# A walk through one minibinder design run against a DUF6455 domain protein

The target was a DUF6455 domain-containing protein from Rhodobacterales, and the binder was a helical minibinder of 93 residues.

Target sequence: MGLMRKLSDSADLVNGMSQRLGIDQAARLARDPEGEARRLMQMVSRCAGCLAQGACGDLQARHDQLATCPVYCENKACFDGLTPRI

Starting binder sequence: SDESEEEAEDIVTIFIANQIKLIQQAVDKEGGDESSKSPAGYKKLKKLLYKAFIKIFKDDPEEVKEQFKNVGVKNPDAVLKGFEKELERVEKA

This is the structural model for those sequences.
């Protein structure tokens, strides 16, 4: 897998998971563009090193919404902190 | 010829384009800010992302270099220059 494809696939998985978890990416970007960009970069980088991308992609293909980030996700701690609980 | 510099520019372009595309799709679906859905709003979002990534690279260069090494980028400094170059192009357009 080439680097460019790996970055593109990782970005898709991060954004797809964010949408399924109900994270409002547009609102976050509008309030704190630098913070959101930093977070996205870190999350894409962690996802690119993840060995479970296939499982994540399959899960996203089966579900349009998710209540929680799967435990195998390298970004679970970050997603848990972003998920609206209140 | 310097493949790492050319690869760095391609990385910048693909990474930013994918982030903008996915964020714009989320804005369209969620019924977000109408200014973000226009050509002018897209240009502003693009500028914000390029500026943010440039600032991240400059604020935390060691962490960023480690992250890019983890994904296989060999020349993180070239990636920074790529972000700066693309921001200049966006600002001129």
């Amino acid at each position: 897998m080439g680097l460019m494809r790996k970055l593109s696939d990782s970005a898709d998985l991060v954004n797809g998971m964010s949408q399924r978890l109900g994270i409002d990416q547009a609102a976050r970007l509008a309030r704190d563009p630098e913070g959101e960009a930093r977070r996205l970069m870190q999350m894409v980088s962690r996802c690119a090193g993840c060995l479970a991308q296939g499982a994540c992609g399959d899960l996203q293909a089966r579900h349009d919404q998710l209540a929680t980030c799967p435990v195998y996700c390298e970004n679970k701690a970050c997603f848990d902190g972003l998920t609206p609980r209140i | 010829s310097d493949e790492s510099e050319e690869e760095a520019e391609d990385i910048v372009t693909i990474f930013i384009a994918n982030q903008i595309k996915l964020i714009q799709q989320a804005v369209d679906k969620e019924g977000g800010d109408e200014s973000s859905k226009s050509p002018a709003g897209y240009k502003k979002l693009k500028k914000l992302l390029y500026k943010a990534f440039i600032k991240i690279f400059k604020d935390d260069p060691e962490e960023v270099k480690e992250q890019f090494k983890n994904v296989g980028v060999k020349n993180p400094d070239a990636v920074l220059k790529g972000f700066e170059k693309e921001l200049e192009r966006v600002e001129k357009a």

The site lay mostly on target helices. It combined nonpolar side chains, such as Leu7, Leu29, Leu40 and Met41, with charged ones, such as Asp12, Glu34 and Arg38. Every structure and every binding effect described here was computed by a model; none was measured in a laboratory. For the starting design, the model gave no dependable placement on the target, so its contacts could not be described. Each mutant was compared with the working design, meaning the best one so far.

1. The first mutant carried D10N, in the binder's first helix. The replacement was predicted to be tolerated, with essentially no change in binding. Asn10 was modelled against target Met4, but there was no reliable earlier contact to compare it with. Asn is similar in size to Asp and lacks its charge, so this charge probably mattered little here. The working design kept Asp10.

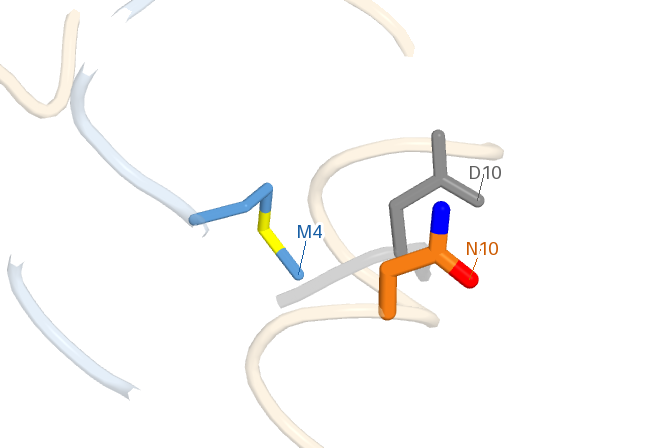
Close-up of D10N with target Met4; the old side chain is gray, the new one orange and the target blue. These views use one predicted model apiece and draw its polar contacts as dashes; the description keeps to bonds found in a majority of the models.

2. Next came F53Q, in the binder's second helix, exchanging an aromatic side chain for a polar one. Predicted binding was about the same. Neither version was placed with confidence, so the contacts cannot explain the result, and it says little about what residue 53 does in a well-formed interface. Phe53 stayed.

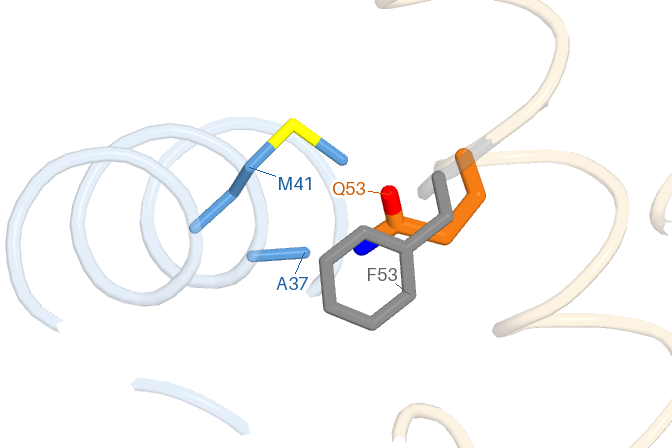
Close-up of F53Q with target Ala37 and Met41.

3. I23L altered the shape of a nonpolar side chain in the first helix. The mutant was predicted to bind about as well as the working design. Leu23 sat against target Ala26 and Leu29, a nonpolar pairing. Since Ile and Leu are alike in size and polarity, a small effect is unsurprising. Ile23 was retained.

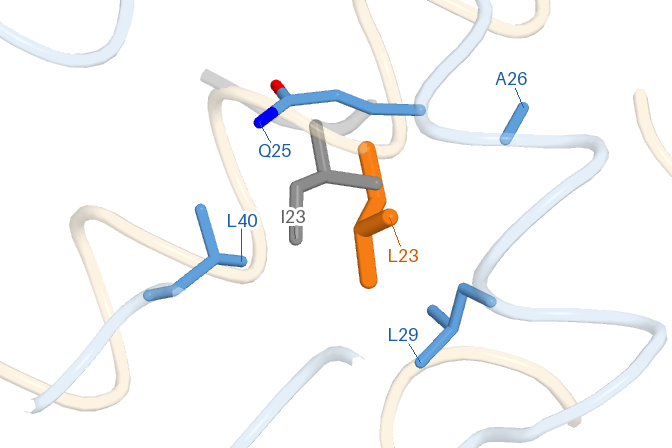
Close-up of I23L with target Gln25, Ala26, Leu29 and Leu40.

4. L45P placed a proline within the second helix. Although proline generally fits poorly inside helices, the replacement was predicted to be tolerated, leaving binding much as it was. Pro45 made no lasting contact with the target, and Leu45 had no reliable placement, so the contacts leave the result unexplained. Leu45 remained.

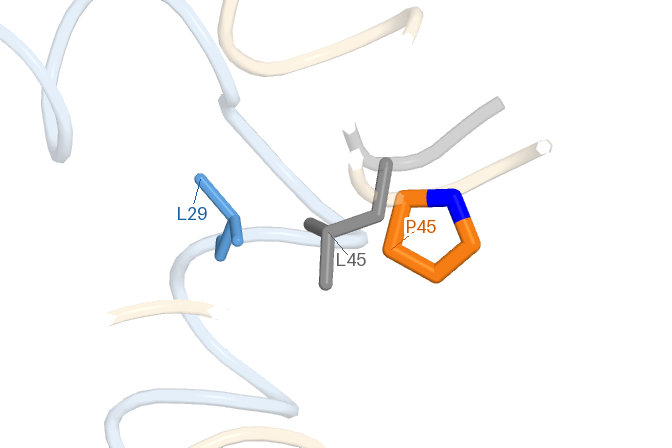
Close-up of L45P with target Leu29.

5. Two replacements were made together: L48A in the second helix and E63A in the third. The pair produced no appreciable change in predicted binding. Both trimmed a side chain, but neither position was confidently placed before or after. The contacts therefore offer no explanation, and the two effects cannot be separated. The working design was still the starting sequence.

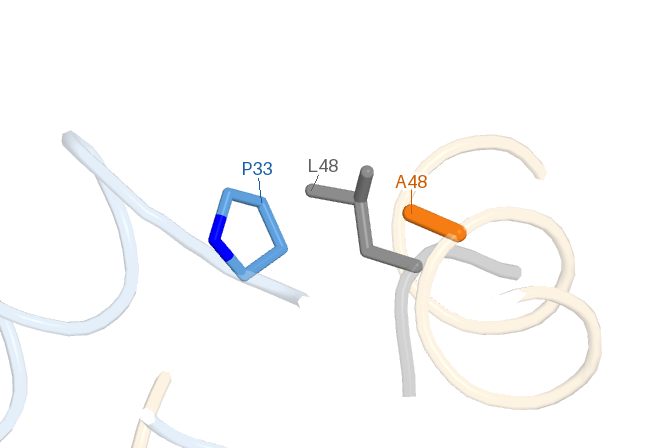
Close-up of L48A with target Pro33.

6. N18K introduced a positive charge in the first helix. This mutant was a better predicted binder and became the working design. Asn18 had no reliable contact to report, whereas Lys18 lay against target Ser8 and Asp12 and formed a salt bridge with Asp12. The attraction between opposite charges probably contributed. Lys18 was carried forward.

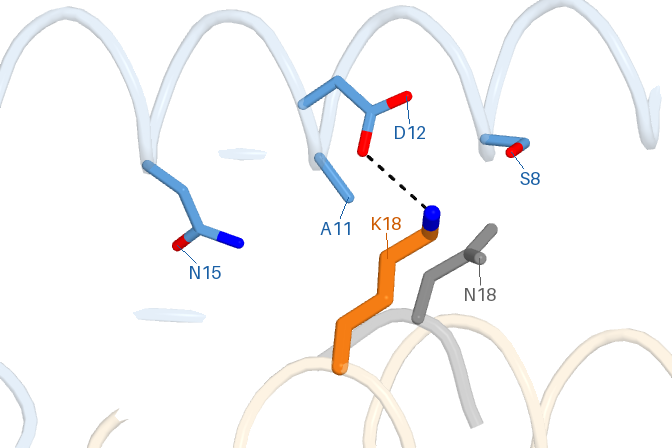
Close-up of N18K with target Ser8, Ala11, Asp12 and Asn15.

7. L49V and I56L, both in the second helix, were tried together. The double mutant was predicted to weaken binding. Leu49 had packed against target Leu29, while the shorter Val49 only grazed it. Leu56 kept Ile56's contacts with target Arg38 and Met41 but lost the one with Ala37. Reduced nonpolar contact may be the reason, though the shares of the two replacements are unknown. Both original residues stayed.

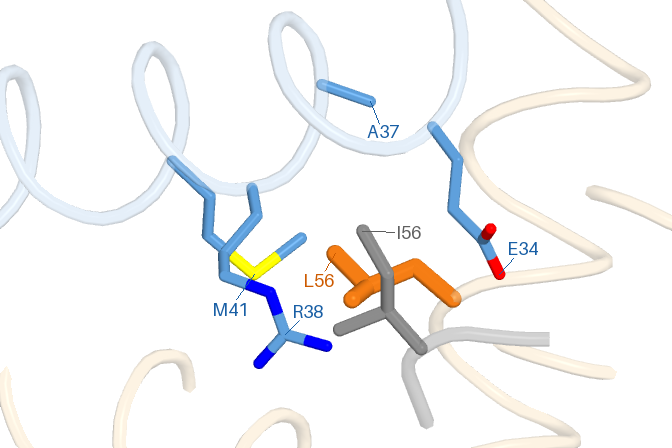
Close-up of I56L with target Glu34, Ala37, Arg38 and Met41.

8. I16L was another exchange of similar nonpolar side chains, in the first helix. It made a poorer predicted binder. Residue 16 had no steady contact with the target in either version. Elsewhere, binder Ile14 lost target Leu7 and Phe15 lost Met41, while Glu63 and Gln67 gained contacts. These mixed shifts do not settle the cause. Ile16 was kept.

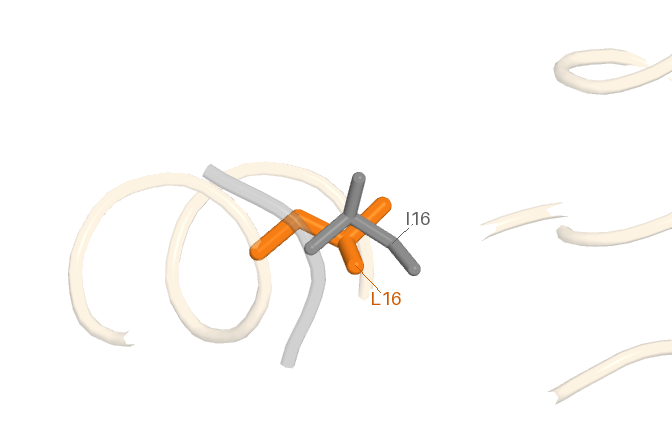
Close-up of I16L, with no target residue near enough to be drawn.

9. A52E in the second helix was paired with Q67R in the third. Together they were predicted to be severely damaging. Ala52 had packed against target Pro33 and Glu34, and Gln67 had lightly touched Met41, Gln42 and Ser45; the mutant had no dependable placement at all. A negative charge brought near Glu34 could be unfavorable, but this pair alone cannot assign the blame. Ala52 and Gln67 stayed.

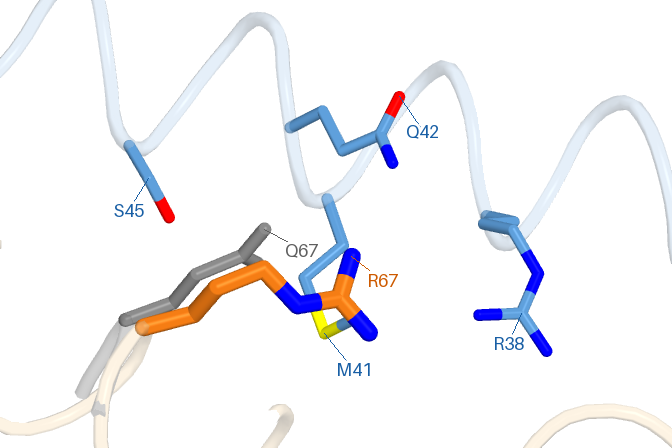
Close-up of Q67R, laid onto the earlier design's pose, with target Arg38, Met41, Gln42 and Ser45.

10. D60E lengthened an acidic side chain in the loop before the third helix. The replacement was predicted to be tolerated, with binding about level. Asp60 and Glu60 each formed a salt bridge with target Arg38, although binder Glu63 lost its own bridge to that residue. The preserved negative charge probably explains the small effect. Asp60 was kept.

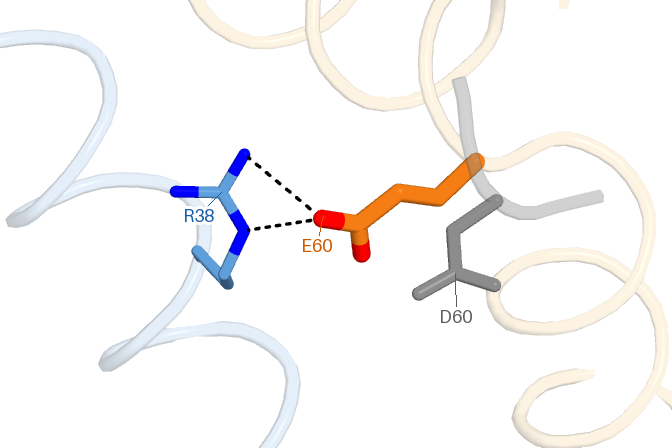
Close-up of D60E with target Arg38.

11. D10S and K18Q changed two positions in the first helix. The pair was predicted to weaken binding. Ser10 still packed against target Met4, as Asp10 had. Gln18 lost the salt bridge to Asp12, instead packing against Ala11 and making a backbone hydrogen bond to Asn15. Loss of the charge pair is a likely contributor, but D10S was not tested alone. The working design retained Asp10 and Lys18.

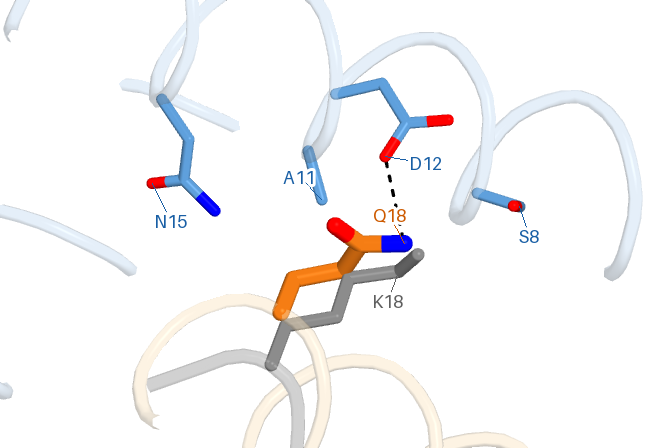
Close-up of K18Q with target Ser8, Ala11, Asp12 and Asn15.

12. A52R put a long, positively charged side chain at residue 52 by itself. It was predicted to be severely damaging. Ala52's packing against target Pro33 and Glu34 disappeared along with any dependable placement. Opposite charge near Glu34 did not rescue the mutant, so size may be the problem: the small Ala probably fits where a bulky side chain does not. Ala52 stayed.

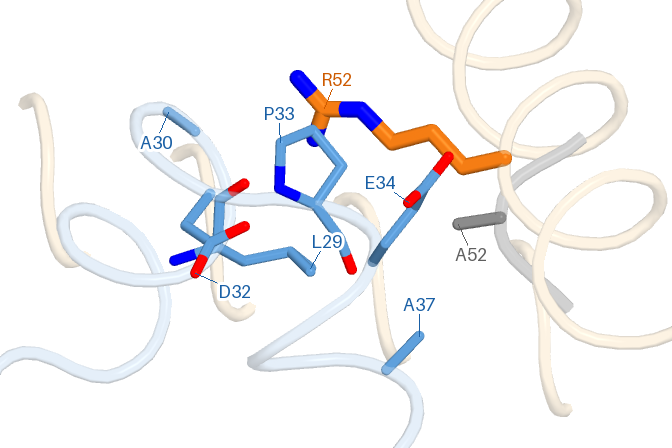
Close-up of A52R, laid onto the earlier design's pose, with target Leu29, Ala30, Asp32, Pro33, Glu34 and Ala37.

13. F68W enlarged an aromatic side chain in the third helix. It was predicted to strengthen binding by a large margin, and Trp68 entered the working design. Phe68 had packed against target Met41; Trp68 reached both Met41 and Leu7. Binder Phe15 also gained Leu7 and Ala11, while Ile14 lost Leu7 and Ser8. The larger aromatic surface probably suits this nonpolar patch.

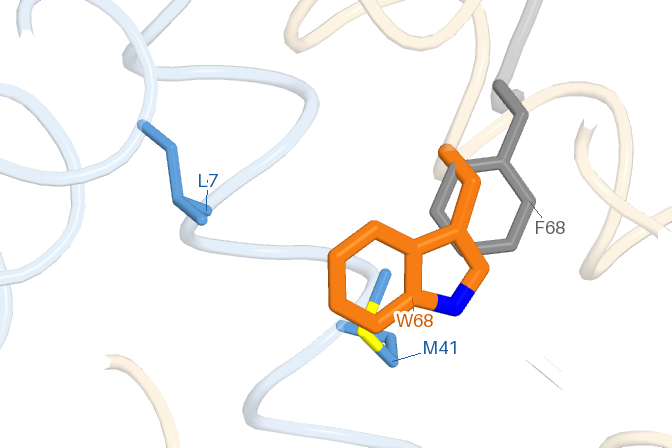
Close-up of F68W with target Leu7 and Met41.

14. F53Y added a hydroxyl group to an aromatic residue in the second helix. The mutant was a poorer predicted binder. Phe53 had packed against target Ala37, Leu40 and Met41, whereas Tyr53 kept only Ala37. The added polarity may suit this nonpolar surface less well. Phe53 remained in the working design.

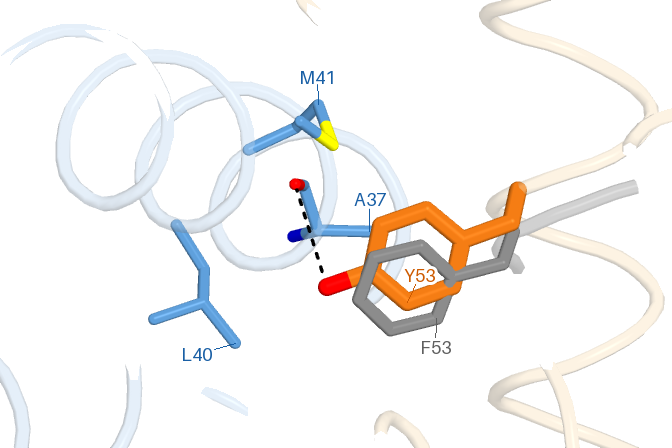
Close-up of F53Y with target Ala37, Leu40 and Met41.

15. F15A cut an aromatic side chain in the first helix down to a methyl group. The replacement was predicted to be severely damaging. Phe15 had touched target Leu7, Ala11, Leu40 and Met41, and with Ala15 the model no longer found a dependable placement. Ala is probably too small to replace that nonpolar contact. Phe15 was kept.

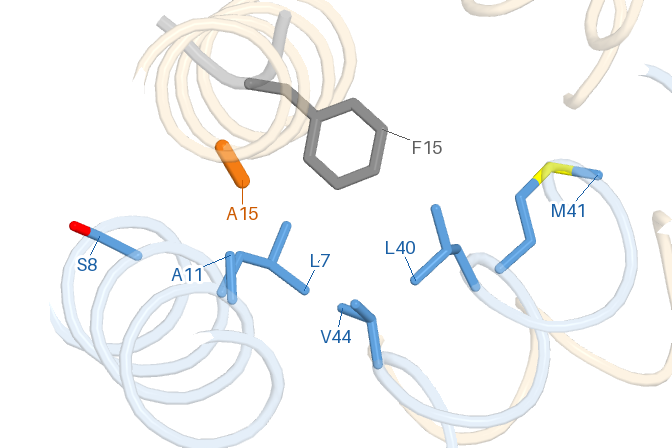
Close-up of F15A with target Leu7, Ser8, Ala11, Leu40, Met41 and Val44.

16. I56N exchanged a nonpolar side chain in the second helix for a polar one. It was predicted to weaken binding. Ile56 had packed against target Glu34, Ala37, Arg38 and Met41. Asn56 kept Arg38 and formed a hydrogen bond to the backbone of Glu34, but lost Ala37 and Met41. The new bond probably did not repay the lost nonpolar contact. Ile56 stayed.

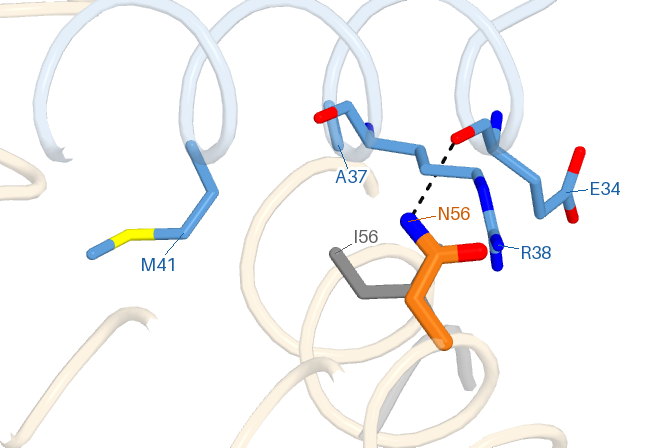
Close-up of I56N with target Glu34, Ala37, Arg38 and Met41.

17. D60R, in the loop, and Q67L, in the third helix, were introduced together. The pair was predicted to be advantageous, and both entered the working design. Arg60 gave up Asp60's salt bridge and lay beside target Arg38, a like charge, while binder Glu63 bridged to Arg38. Leu67 kept Gln67's contacts with Met41, Gln42 and Ser45. A nonpolar side chain may suit Met41 better, but neither replacement was isolated.

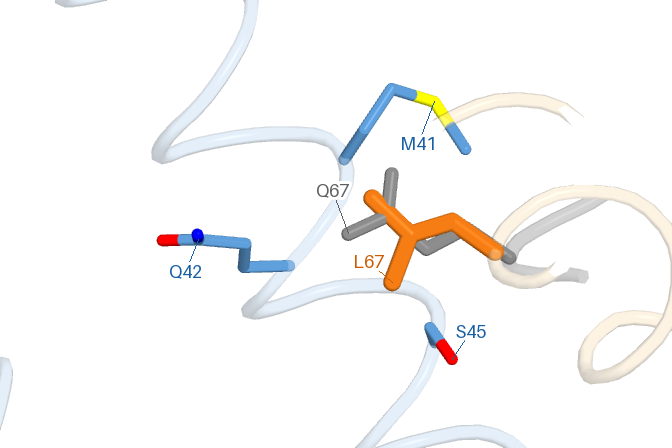
Close-up of Q67L with target Met41, Gln42 and Ser45.

18. L22V shortened a nonpolar side chain in the first helix. Predicted binding was essentially unchanged. Val22 packed against target Asn15 and Gln25, just as Leu22 had. The preserved contacts and nonpolar character probably account for this, even though binder Phe15 and Phe53 each lost Met41. Leu22 was retained.

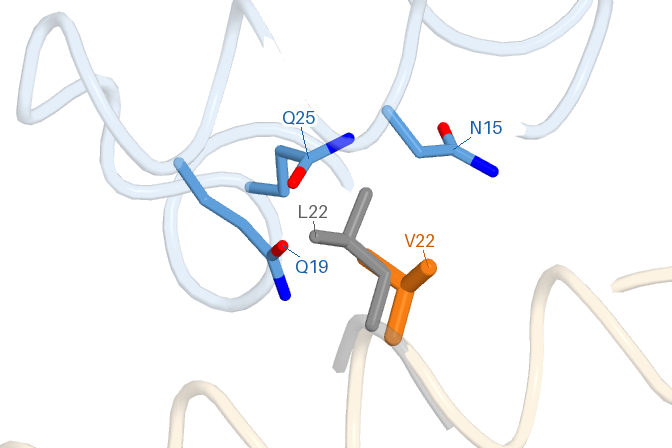
Close-up of L22V with target Asn15, Gln19 and Gln25.

The best design overall was therefore the one carrying N18K, F68W, D60R and Q67L. It was predicted to bind far better than the start, and its interface was modelled with confidence.

Final binder sequence: SDESEEEAEDIVTIFIAKQIKLIQQAVDKEGGDESSKSPAGYKKLKKLLYKAFIKIFKDRPEEVKELWKNVGVKNPDAVLKGFEKELERVEKA

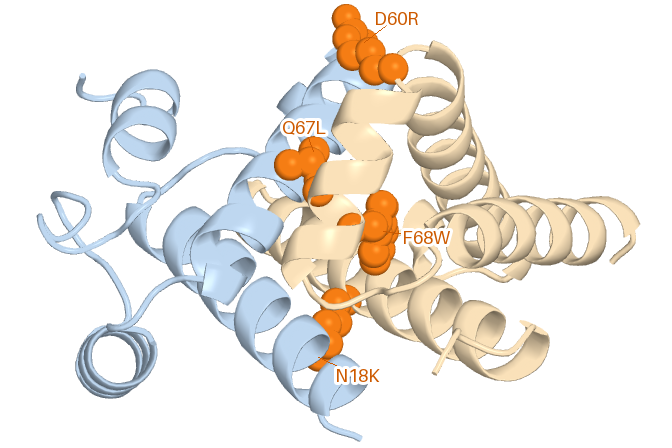
The whole final complex, with the target pale blue, the binder pale orange and the side chains that differ from the start shown as orange spheres.

What does this target want from a binder? The predictions favor a nonpolar core facing target Leu7, Leu40 and Met41. Binder residue 68 did best as Trp, residue 15 needed more than Ala, and residue 53 favored Phe over Tyr once the interface was well placed. Residue 56 is best left as Ile: Asn was predicted to be weaker, as was Leu, though Leu was tested only alongside L49V.

Around that core, charge and size matter. A positive residue at 18 suits target Asp12, and a small one at 52 suits the surface near Pro33 and Glu34, where Arg alone was severely damaging. Glu63 is worth keeping for its modelled contacts with Arg38 and Gln42, although its only replacement came in an uninformative pair. Arg60 and Leu67 are favored as a pair, with their separate contributions unknown. Residue 22 accepted either Leu or Val.

The predictions advise against bulky or charged side chains at 52, loss of the aromatic ring at 15, and added polarity at 53 or 56. They also advise caution at 16, where even a mild change was predicted to cost binding for reasons the contacts do not reveal.